Reshaping an antibody interface against a Post-SET domain-containing protein

An arginine projects from a helix near the N-terminus of the target, a Post-SET domain-containing protein from Actinomycetota. The starting antibody Fv surrounds it with an aromatic ring, backbone hydrogen bonds and a salt bridge. Nothing here has been assayed: all structures and effects on binding are computed predictions.

The target sequence, which may be one domain of the protein: MNREERIGMNEAVFRDVNERIQDVASAFDLTKEPLDLICECGDASCVERISLTRDEYERVRAESHLFAVASGHVAPDVEEVVETRSGYDVVRKFKGAPAEIAQKTDPRSGS

The starting Fv: VH: QVQLQQSGPELEKPGASVKISCKASGYTFLISFMNWVKQSHGKSLEWIGLIYPYDGTTSYNQKFRGKATLTVDKSSSTAYMDLLSLTSEDSAVYFCARNQGSLDYFDYWGSGTPVTVSS VL: DIELTQSPAIMSASPGEKVTMTCSASSSVNYVHWYQQKSGTSPKRWIYDTSNLASGVPGRFSGSGSGNSYSLTISSVEAEDDATYYCQQSSSSLFTFGSGTKVEIK

The two are predicted to dock like this:
Amino acid sequence: MNREERIGMNEAVFRDVNERIQDVASAFDLTKEPLDLICECGDASCVERISLTRDEYERVRAESHLFAVASGHVAPDVEEVVETRSGYDVVRKFKGAPAEIAQKTDPRSGS
Amino acid sequence: QVQLQQSGPELEKPGASVKISCKASGYTFLISFMNWVKQSHGKSLEWIGLIYPYDGTTSYNQKFRGKATLTVDKSSSTAYMDLLSLTSEDSAVYFCARNQGSLDYFDYWGSGTPVTVSS
Amino acid sequence: DIELTQSPAIMSASPGEKVTMTCSASSSVNYVHWYQQKSGTSPKRWIYDTSNLASGVPGRFSGSGSGNSYSLTISSVEAEDDATYYCQQSSSSLFTFGSGTKVEIK
Repeated sequence: MNREERIGMNEAVFRDVNERIQDVASAFDLTKEPLDLICECGDASCVERISLTRDEYERVRAESHLFAVASGHVAPDVEEVVETRSGYDVVRKFKGAPAEIAQKTDPRSGS
Repeated sequence: QVQLQQSGPELEKPGASVKISCKASGYTFLISFMNWVKQSHGKSLEWIGLIYPYDGTTSYNQKFRGKATLTVDKSSSTAYMDLLSLTSEDSAVYFCARNQGSLDYFDYWGSGTPVTVSS
Repeated sequence: DIELTQSPAIMSASPGEKVTMTCSASSSVNYVHWYQQKSGTSPKRWIYDTSNLASGVPGRFSGSGSGNSYSLTISSVEAEDDATYYCQQSSSSLFTFGSGTKVEIK
């Protein structure tokens, strides 16, 4: 298991946390306001929070290999920035092991 | 405060098996990688393998496949290594060592577990 | 597999001397990391990513190198530097260590 695989496994855990945050917000009808989420960069020591609207978050979740990270938290050996927003970046995993791990671990996969 | 507390010394006969433990504290056990390293005769260091505690995924140095088995107990934040079919060549000090996923080095090491296999 | 050859295997130094040890890789690597191990203890992270000192490491230590050739230097040794120093690299899915350089302070 190499560095890119280790990063991908952690990012999948952080994405799962954000899915649970979204589920809770939806259950309490709190989705009109931006979601207060965690950075999905995969660094085990990262404590950064990011704010996304419901529409912004759903655009990230529309593809298994997209993640939302705090500004500048891109891991350039495994992913590229595809969108820069205020307070966060959207990153896309490179093809190969990073993208395969992102797809395999996606809680929304099955379409 | 990161701490890795290993089980005590083992004295075994050839052909036996041994299970050694590494109890972690002071960090998020589930999302940091736990590694095991063999040190023979107080000199050579050899990486044995790693385990990701979140889902139990393992990766081994080919040299140690069939010799070592890595497991975790998530509820106690404890990593284990089983050494099978012991020979005198397995006599060494065994360390657990942590790395964070983005790091290519080990930032914290356990105190070491000496294993002696009598000939 | 990449082999790391450390030289010298053993060296003696007096307090205040400059000490340099080498780590040679069998093929090019991006980074080398260093550990200090005192007799009867576990290794400690010492230098990471070739040249960065870990927290608490004295400024008299430095690391340098690229490609196949890396070094650890102690600008003026002290008695507490008596230890074995190991280099380490990672490539693909393997971690490999050098054989160590034992520094004995007289």

Numbering runs sequentially along each chain and follows no antibody scheme. Antibody residues carry the label VH or VL, and unlabelled residues belong to the target. The arginine is Arg6, and its helix also presents Arg3, Ile7, Met9, Asn10 and Val13, with a loop from Cys41 to Ser45 nearby. Each candidate is built on and compared with the reference, the best design so far.

The first candidate carries VH Tyr54Glu in CDR-H2, where the tyrosine rests against Val13. Honestly, the mutant looks like a large step backward in predicted binding, and the reference stands. The complex cannot be modelled reliably, so the glutamate's contacts are unknown. A plausible reading is that a charged group is a poor replacement for a ring covering a hydrophobic valine.

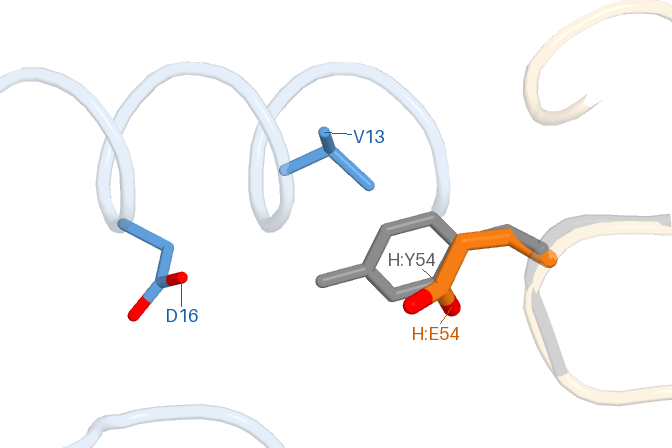
VH Tyr54Glu laid onto the reference pose near Val13 and Asp16, with the old side chain gray, the new one orange and target residues blue. These views use one predicted model apiece and draw its polar contacts as dashes; a bond that most other predictions lack is treated as absent in the text.

VH Gly101Ala adds a methyl group in CDR-H3, where the glycine's backbone hydrogen-bonds to Arg6. Predicted binding after this substitution is improved, and the candidate becomes the reference. Alanine keeps the hydrogen bond and also nestles against Arg6 and Ile7. The methyl probably fills a small gap beside the helix without disturbing the loop.

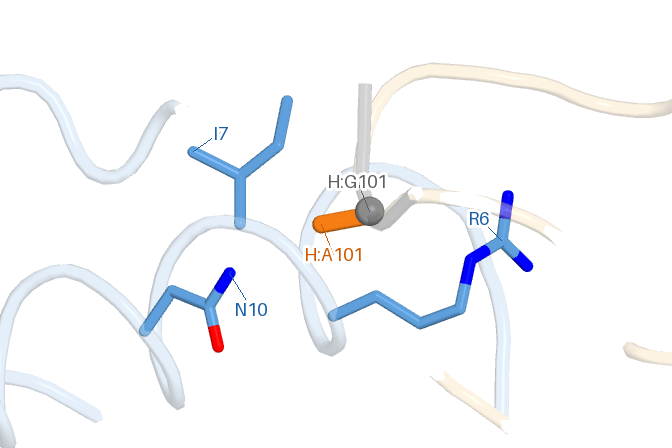
VH Gly101Ala beside Arg6, Ile7 and Asn10.

VH Asn99Asp and VH Leu103Tyr come together in CDR-H3. The asparagine only grazes Arg6, while the leucine's backbone hydrogen-bonds to it. On evaluation, the pair badly hurts predicted binding and is dropped. The aspartate forms a salt bridge with Arg6, but the tyrosine merely brushes Arg3, and Arg6 loses its backbone hydrogen bonds from VH positions 101 and 103. Met1 also slips away from VH Leu50 and VH Ser59. The added charge pairing seems unable to repay these losses, though neither substitution can be blamed alone.

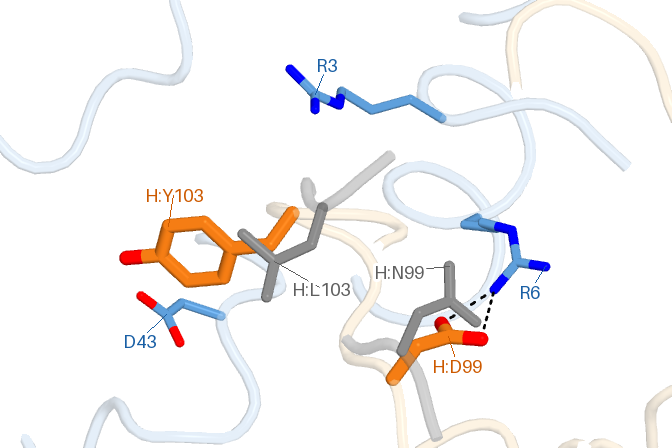
VH Asn99Asp and VH Leu103Tyr with Arg3, Arg6 and Asp43.

VH Phe33Trp enlarges a CDR-H1 ring that lies against Met1 and Arg6. Taken on its own, it appears binding-neutral in the prediction, so phenylalanine stays. Tryptophan holds both contacts, reaches Met9 and hydrogen-bonds to Asn10, while VL Ser93 loses a hydrogen bond to the Met1 backbone. The gains and the loss may roughly cancel.

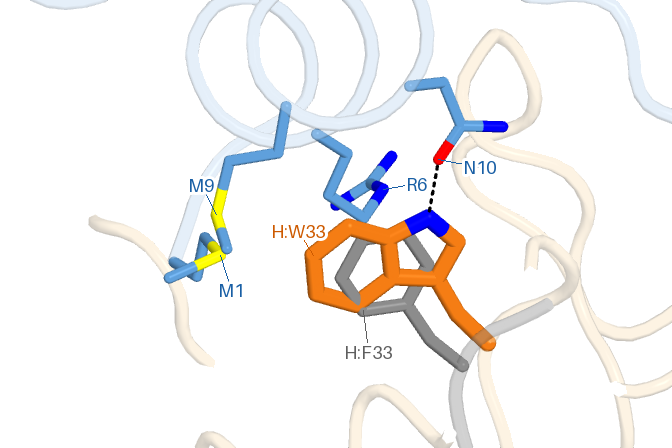
VH Phe33Trp among Met1, Arg6, Met9 and Asn10.

VH Phe33Leu replaces the same ring, against Met1 and Arg6, with a smaller branched side chain. The predicted consequence is greatly weakened binding, and the reference is unchanged. Leucine retains only Arg6, and contacts also lapse between VH Leu50 and Met1, VH Thr57 and Met9, and VH Ala101 and Ile7. This suggests that a broad, flat side chain here helps seat the helix against the surrounding loops.

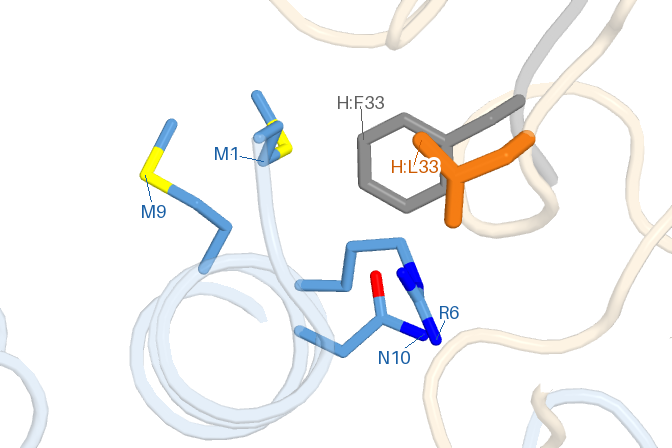
VH Phe33Leu with Met1, Arg6, Met9 and Asn10.

VH Phe33Tyr keeps the ring that meets Met1 and Arg6 and adds a hydroxyl. Frankly, this mutant looks like a step backward in modelled binding, and it is set aside. Tyrosine preserves both contacts and hydrogen-bonds to the Arg6 backbone, while VH Thr57 loses Met9. The contacts do not clearly explain the decline, although burying a hydroxyl can cost more than its hydrogen bond returns.

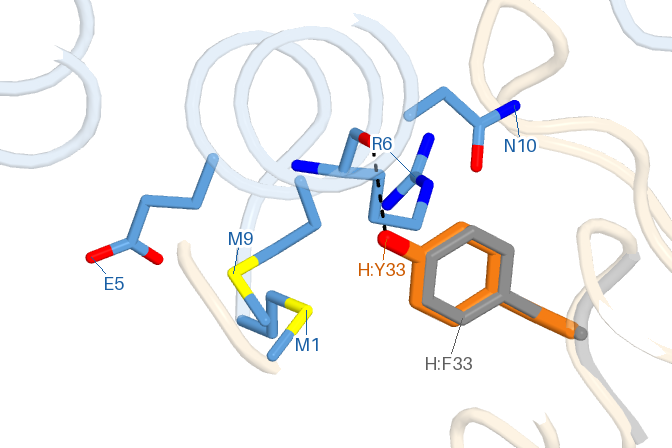
VH Phe33Tyr near Met1, Glu5, Arg6, Met9 and Asn10.

The next candidate combines VH Thr28Val in CDR-H1 with VH Tyr52Asn in CDR-H2. The threonine hardly reaches Ala44, whereas the tyrosine lies across Met9, Asn10 and Val13 and hydrogen-bonds to Asn10 and the Met9 backbone. Computed binding after these substitutions is sharply reduced, and neither is kept. Valine makes no stable contact, and asparagine only skims Met9. Losing the tyrosine's network is the likelier cause, but the pairing leaves that unproven.

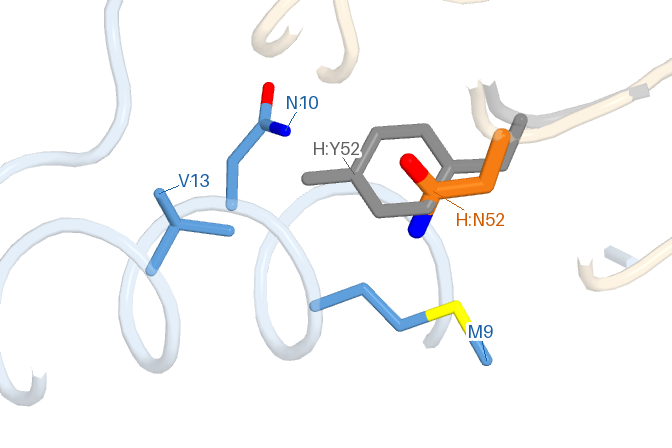
VH Tyr52Asn facing Met9, Asn10 and Val13.

VH Tyr52Ser is paired with VL Ser93Arg. The tyrosine holds Met9, Asn10 and Val13, while the serine, in CDR-L3, touches Met1 and hydrogen-bonds to the backbones of Met1 and Asn2. When evaluated, the combination severely hurts predicted binding and is discarded. VL Arg93 trades those contacts for a salt bridge with Glu5, and VH Ser52 has only glancing contact with Met1 and Met9. A salt bridge probably cannot replace close packing and hydrogen bonding at both sites.

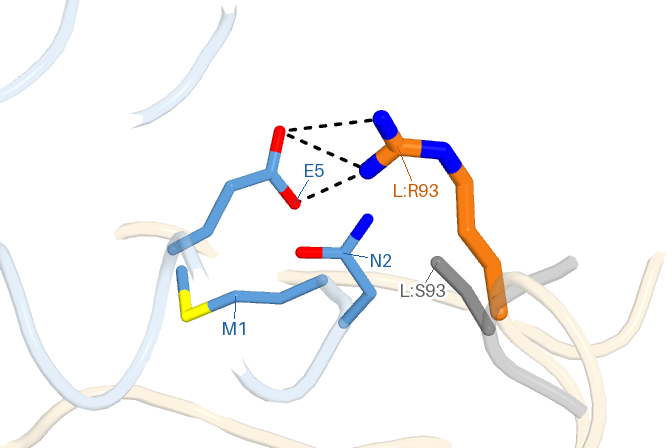
VL Ser93Arg beside Met1, Asn2 and Glu5.

VH Ser102Thr alters a CDR-H3 residue that touches Ile7 and hydrogen-bonds through its backbone to Arg3. By itself, it appears neutral for predicted binding, and the reference keeps serine. Threonine makes the same contacts, while VH Asp104 stops leaning on Arg3. The extra methyl apparently finds no new surface to cover.

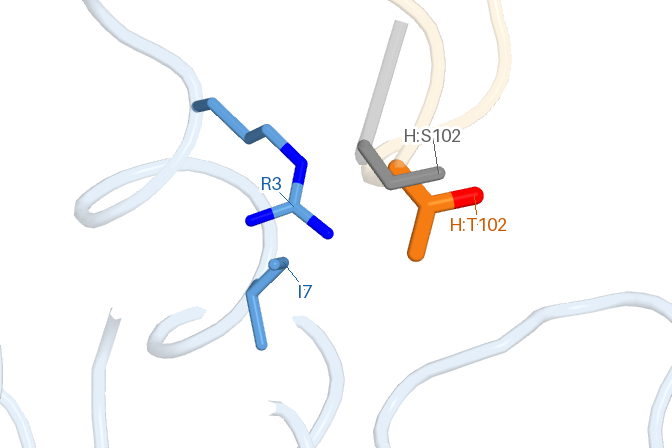
VH Ser102Thr with Arg3 and Ile7.

VH Asp104Gln removes the charge from a CDR-H3 residue that rests against Arg3 and forms a salt bridge with Arg6. The computed consequence is weakened binding, so aspartate stays. Glutamine still touches Arg3, but the salt bridge is gone. VH Asn99 picks up a hydrogen bond to Arg6, yet a neutral partner seems to serve the positive arginine less well than a carboxylate.

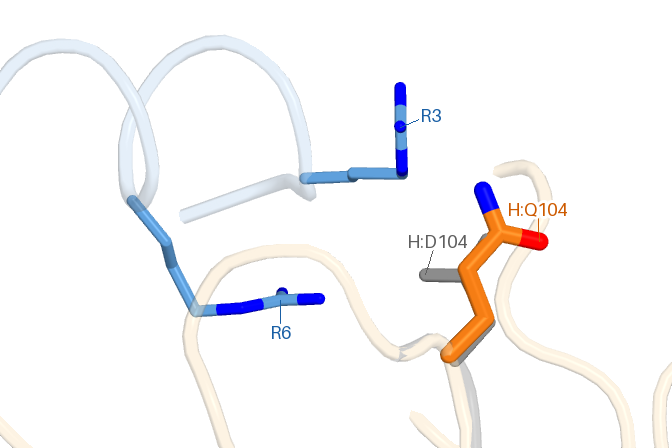
VH Asp104Gln next to Arg3 and Arg6.

VH Ser102Tyr puts a large ring where serine contacts only Ile7 and, through its backbone, Arg3. This mutant honestly looks like an improvement in predicted binding, and it becomes the reference, with VH Ala101 retained. Tyrosine keeps the old contacts, extends to Cys41, Gly42, Asp43 and Ala75, and hydrogen-bonds to the Cys41 backbone. Reach is the likely advantage, since it spans from the helix to loops that neither serine nor threonine engages.

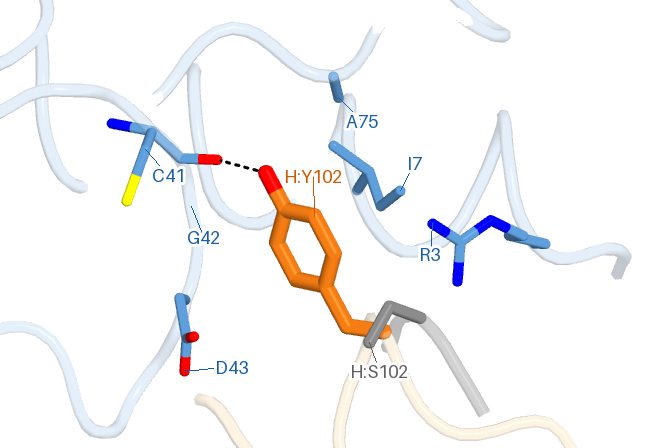
VH Ser102Tyr among Arg3, Ile7, Cys41, Gly42, Asp43 and Ala75.

VH Tyr52Ser and VH Tyr54Phe change both CDR-H2 tyrosines, the former bonded to Met9 and Asn10 and the latter resting on Val13. Predicted binding after the pair is greatly reduced, and the reference holds. Phenylalanine spreads over Met9, Ala12 and Val13, but serine again scarcely reaches Met1 and Met9. Wider hydrophobic contact nearby does not appear to make up for the lost ring and hydrogen bonds of VH Tyr52. The effect of phenylalanine alone is unknown.

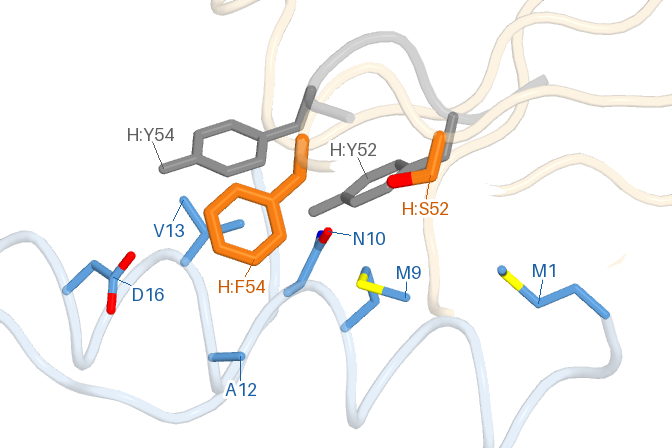
VH Tyr52Ser and VH Tyr54Phe with Met1, Met9, Asn10, Ala12, Val13 and Asp16.

VH Ser32Tyr in CDR-H1 arrives with VH Gln100Glu in CDR-H3. The serine just brushes Ala44, and the glutamine makes faint contact with Arg6, Ala44 and Ser45. Evaluated together, they help predicted binding, and both enter the reference. Tyrosine settles against Ala44, while glutamate meets Asp43 and Ala44 and hydrogen-bonds to the Ala44 backbone. The glutamate's negative charge sits close to that of Asp43, but the closer fit to this loop presumably outweighs the repulsion. The credit belongs to the pair.

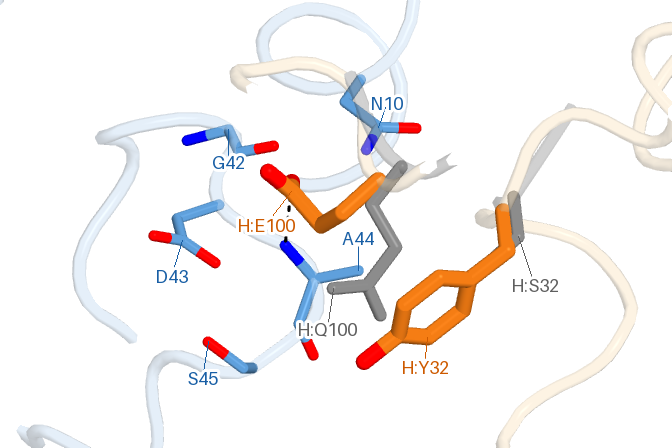
VH Ser32Tyr and VH Gln100Glu near Asn10, Gly42, Asp43, Ala44 and Ser45.

VH Asp104Glu lengthens the side chain that forms the salt bridge with Arg6. In isolation, it appears to leave computed binding about the same, and aspartate is retained. Glutamate maintains the bridge and also touches Arg3. Set beside the glutamine candidate, this suggests that charge matters more here than exact length.

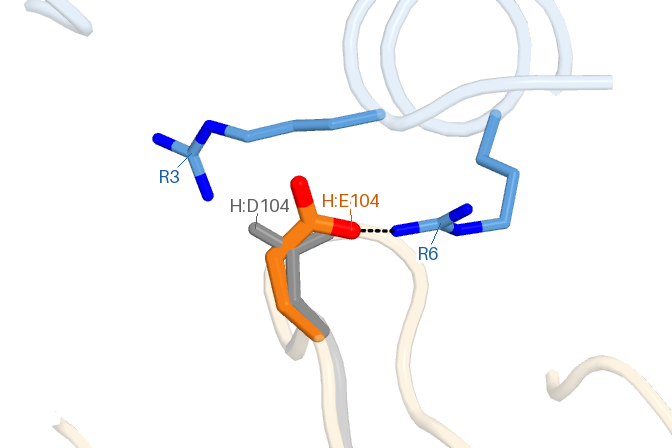
VH Asp104Glu with Arg3 and Arg6.

VH Tyr32Thr shrinks the side chain now lying against Ala44. The expected consequence is weakened binding, so tyrosine remains. Threonine hardly reaches Ala44, and VH Glu100 loses both its contact with Asp43 and its hydrogen bond to the Ala44 backbone. The ring therefore seems to contribute directly and also to help position the glutamate.

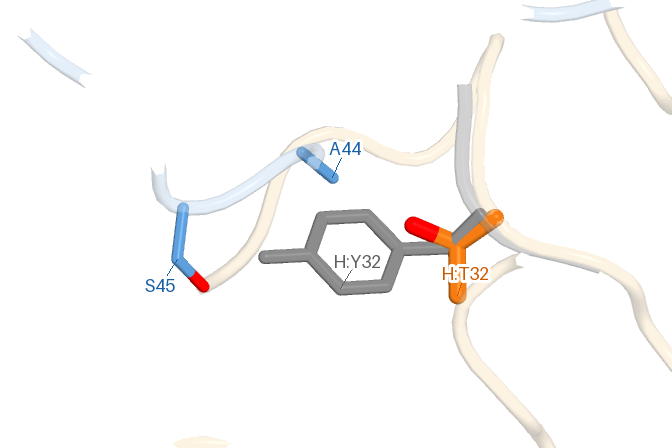
VH Tyr32Thr beside Ala44 and Ser45.

VH Tyr52Phe and VH Asp104Asn each roughly preserve shape while altering a polar group. The tyrosine covers Met9, Asn10 and Val13, hydrogen-bonding to the first two, and the aspartate pairs with Arg6. Frankly, the double mutant looks like a major step backward in predicted binding, and it is not adopted. No dependable bound structure emerges, so there are no new contacts to read. Removing a hydroxyl and a charge may loosen two anchors at once, in unknown proportions.

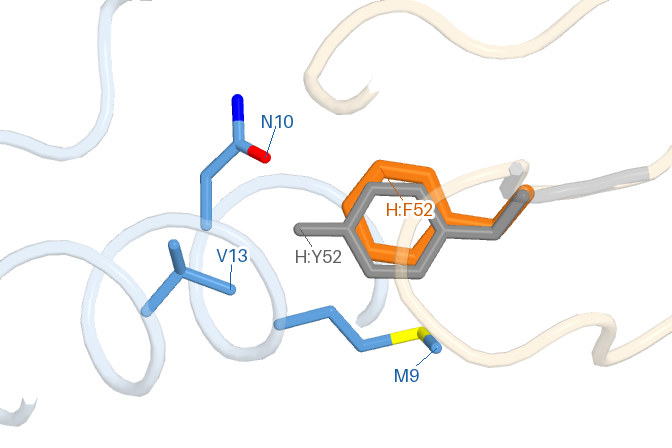
VH Tyr52Phe laid onto the reference pose near Met9, Asn10 and Val13.

VH Tyr52Arg and VH Tyr102Asp exchange rings for charges. The first tyrosine holds Met9, Asn10 and Val13, and the second stretches from Ile7 to Cys41, Gly42, Asp43 and Ala75. Modelled binding after the exchange is much reduced, and both tyrosines stay. Arginine keeps the packing and hydrogen bond at Met9 but loses Asn10 and Val13, while aspartate holds only Arg3 and Ile7. Each gives up contact surface, so both may contribute.

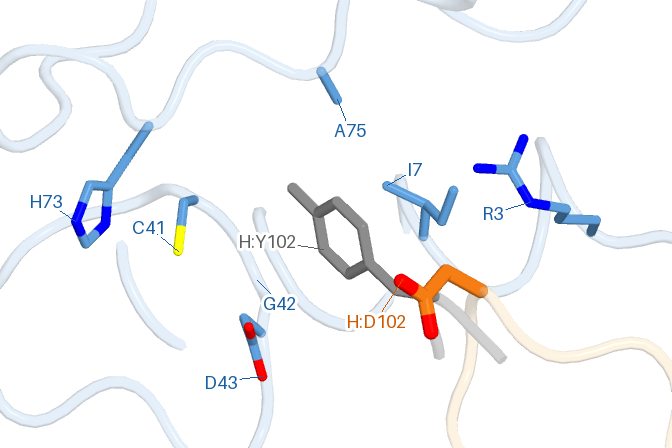
VH Tyr102Asp with Arg3, Ile7, Cys41, Gly42, Asp43, His73 and Ala75.

VH Asp55Phe places a hydrophobic ring in CDR-H2, where aspartate only grazes Met9. On evaluation, it hurts predicted binding and is left out. Phenylalanine contacts Met9, Ala12, Val13 and Thr105, and VH Tyr54 gains a hydrogen bond to Asp16. These gains do not explain the result, a reminder that a larger interface need not be a more favorable one.

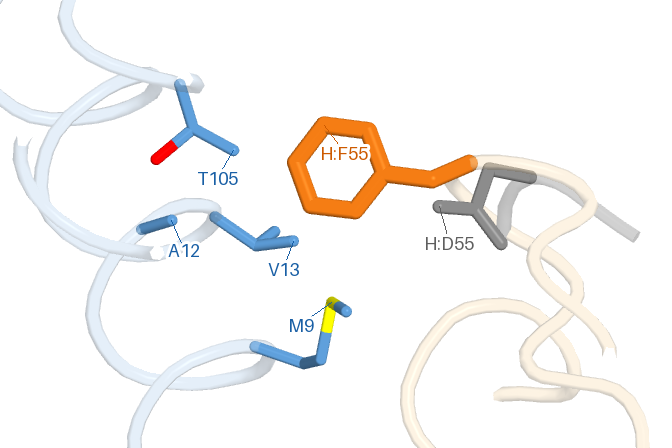
VH Asp55Phe near Met9, Ala12, Val13 and Thr105.

The best design overall carries VH Ser32Tyr, VH Gln100Glu, VH Gly101Ala and VH Ser102Tyr, with VL unchanged. It is predicted to bind far better than the starting Fv, and its interface is modelled with confidence.

Its sequence: VH: QVQLQQSGPELEKPGASVKISCKASGYTFLIYFMNWVKQSHGKSLEWIGLIYPYDGTTSYNQKFRGKATLTVDKSSSTAYMDLLSLTSEDSAVYFCARNEAYLDYFDYWGSGTPVTVSS VL: DIELTQSPAIMSASPGEKVTMTCSASSSVNYVHWYQQKSGTSPKRWIYDTSNLASGVPGRFSGSGSGNSYSLTISSVEAEDDATYYCQQSSSSLFTFGSGTKVEIK

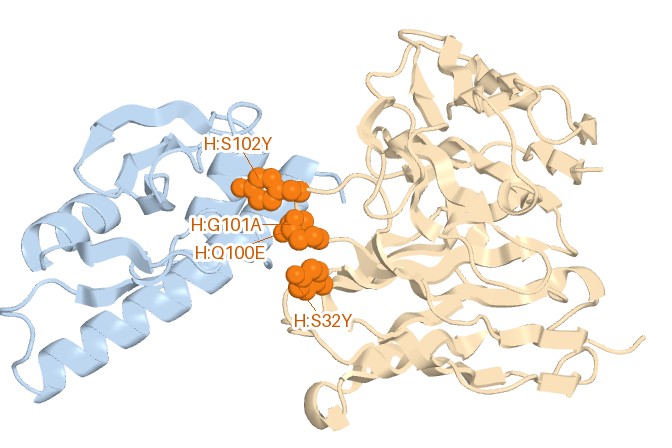
The whole final complex, with the target pale blue, the antibody pale orange and the side chains that differ from the start as orange spheres.

Against this target, the predictions favor a binder that holds the N-terminal helix while reaching the neighboring loops. Around Arg6, they favor aspartate or glutamate at VH 104, phenylalanine or tryptophan at VH 33, and intact backbone hydrogen bonds from VH Ala101 and VH Leu103, with the alanine's methyl fitting beside Ile7. Farther along the helix, they favor keeping VH Tyr54 over Val13 and VH Tyr52 on Met9 and Asn10, although the latter is only ever replaced alongside another substitution. Met1 stays held by VH Leu50, VH Ser59 and VL Ser93. On the loop from Cys41 to Ala44, they favor tyrosine at VH 102, and tyrosine at VH 32 together with VH Glu100.

The predictions disfavor neutralizing VH 104, placing leucine or tyrosine at VH 33, adding phenylalanine at VH 55, and trading interface tyrosines for small or charged side chains. They reward new contacts mainly when the existing hold on the helix survives, and even then an added contact is no guarantee.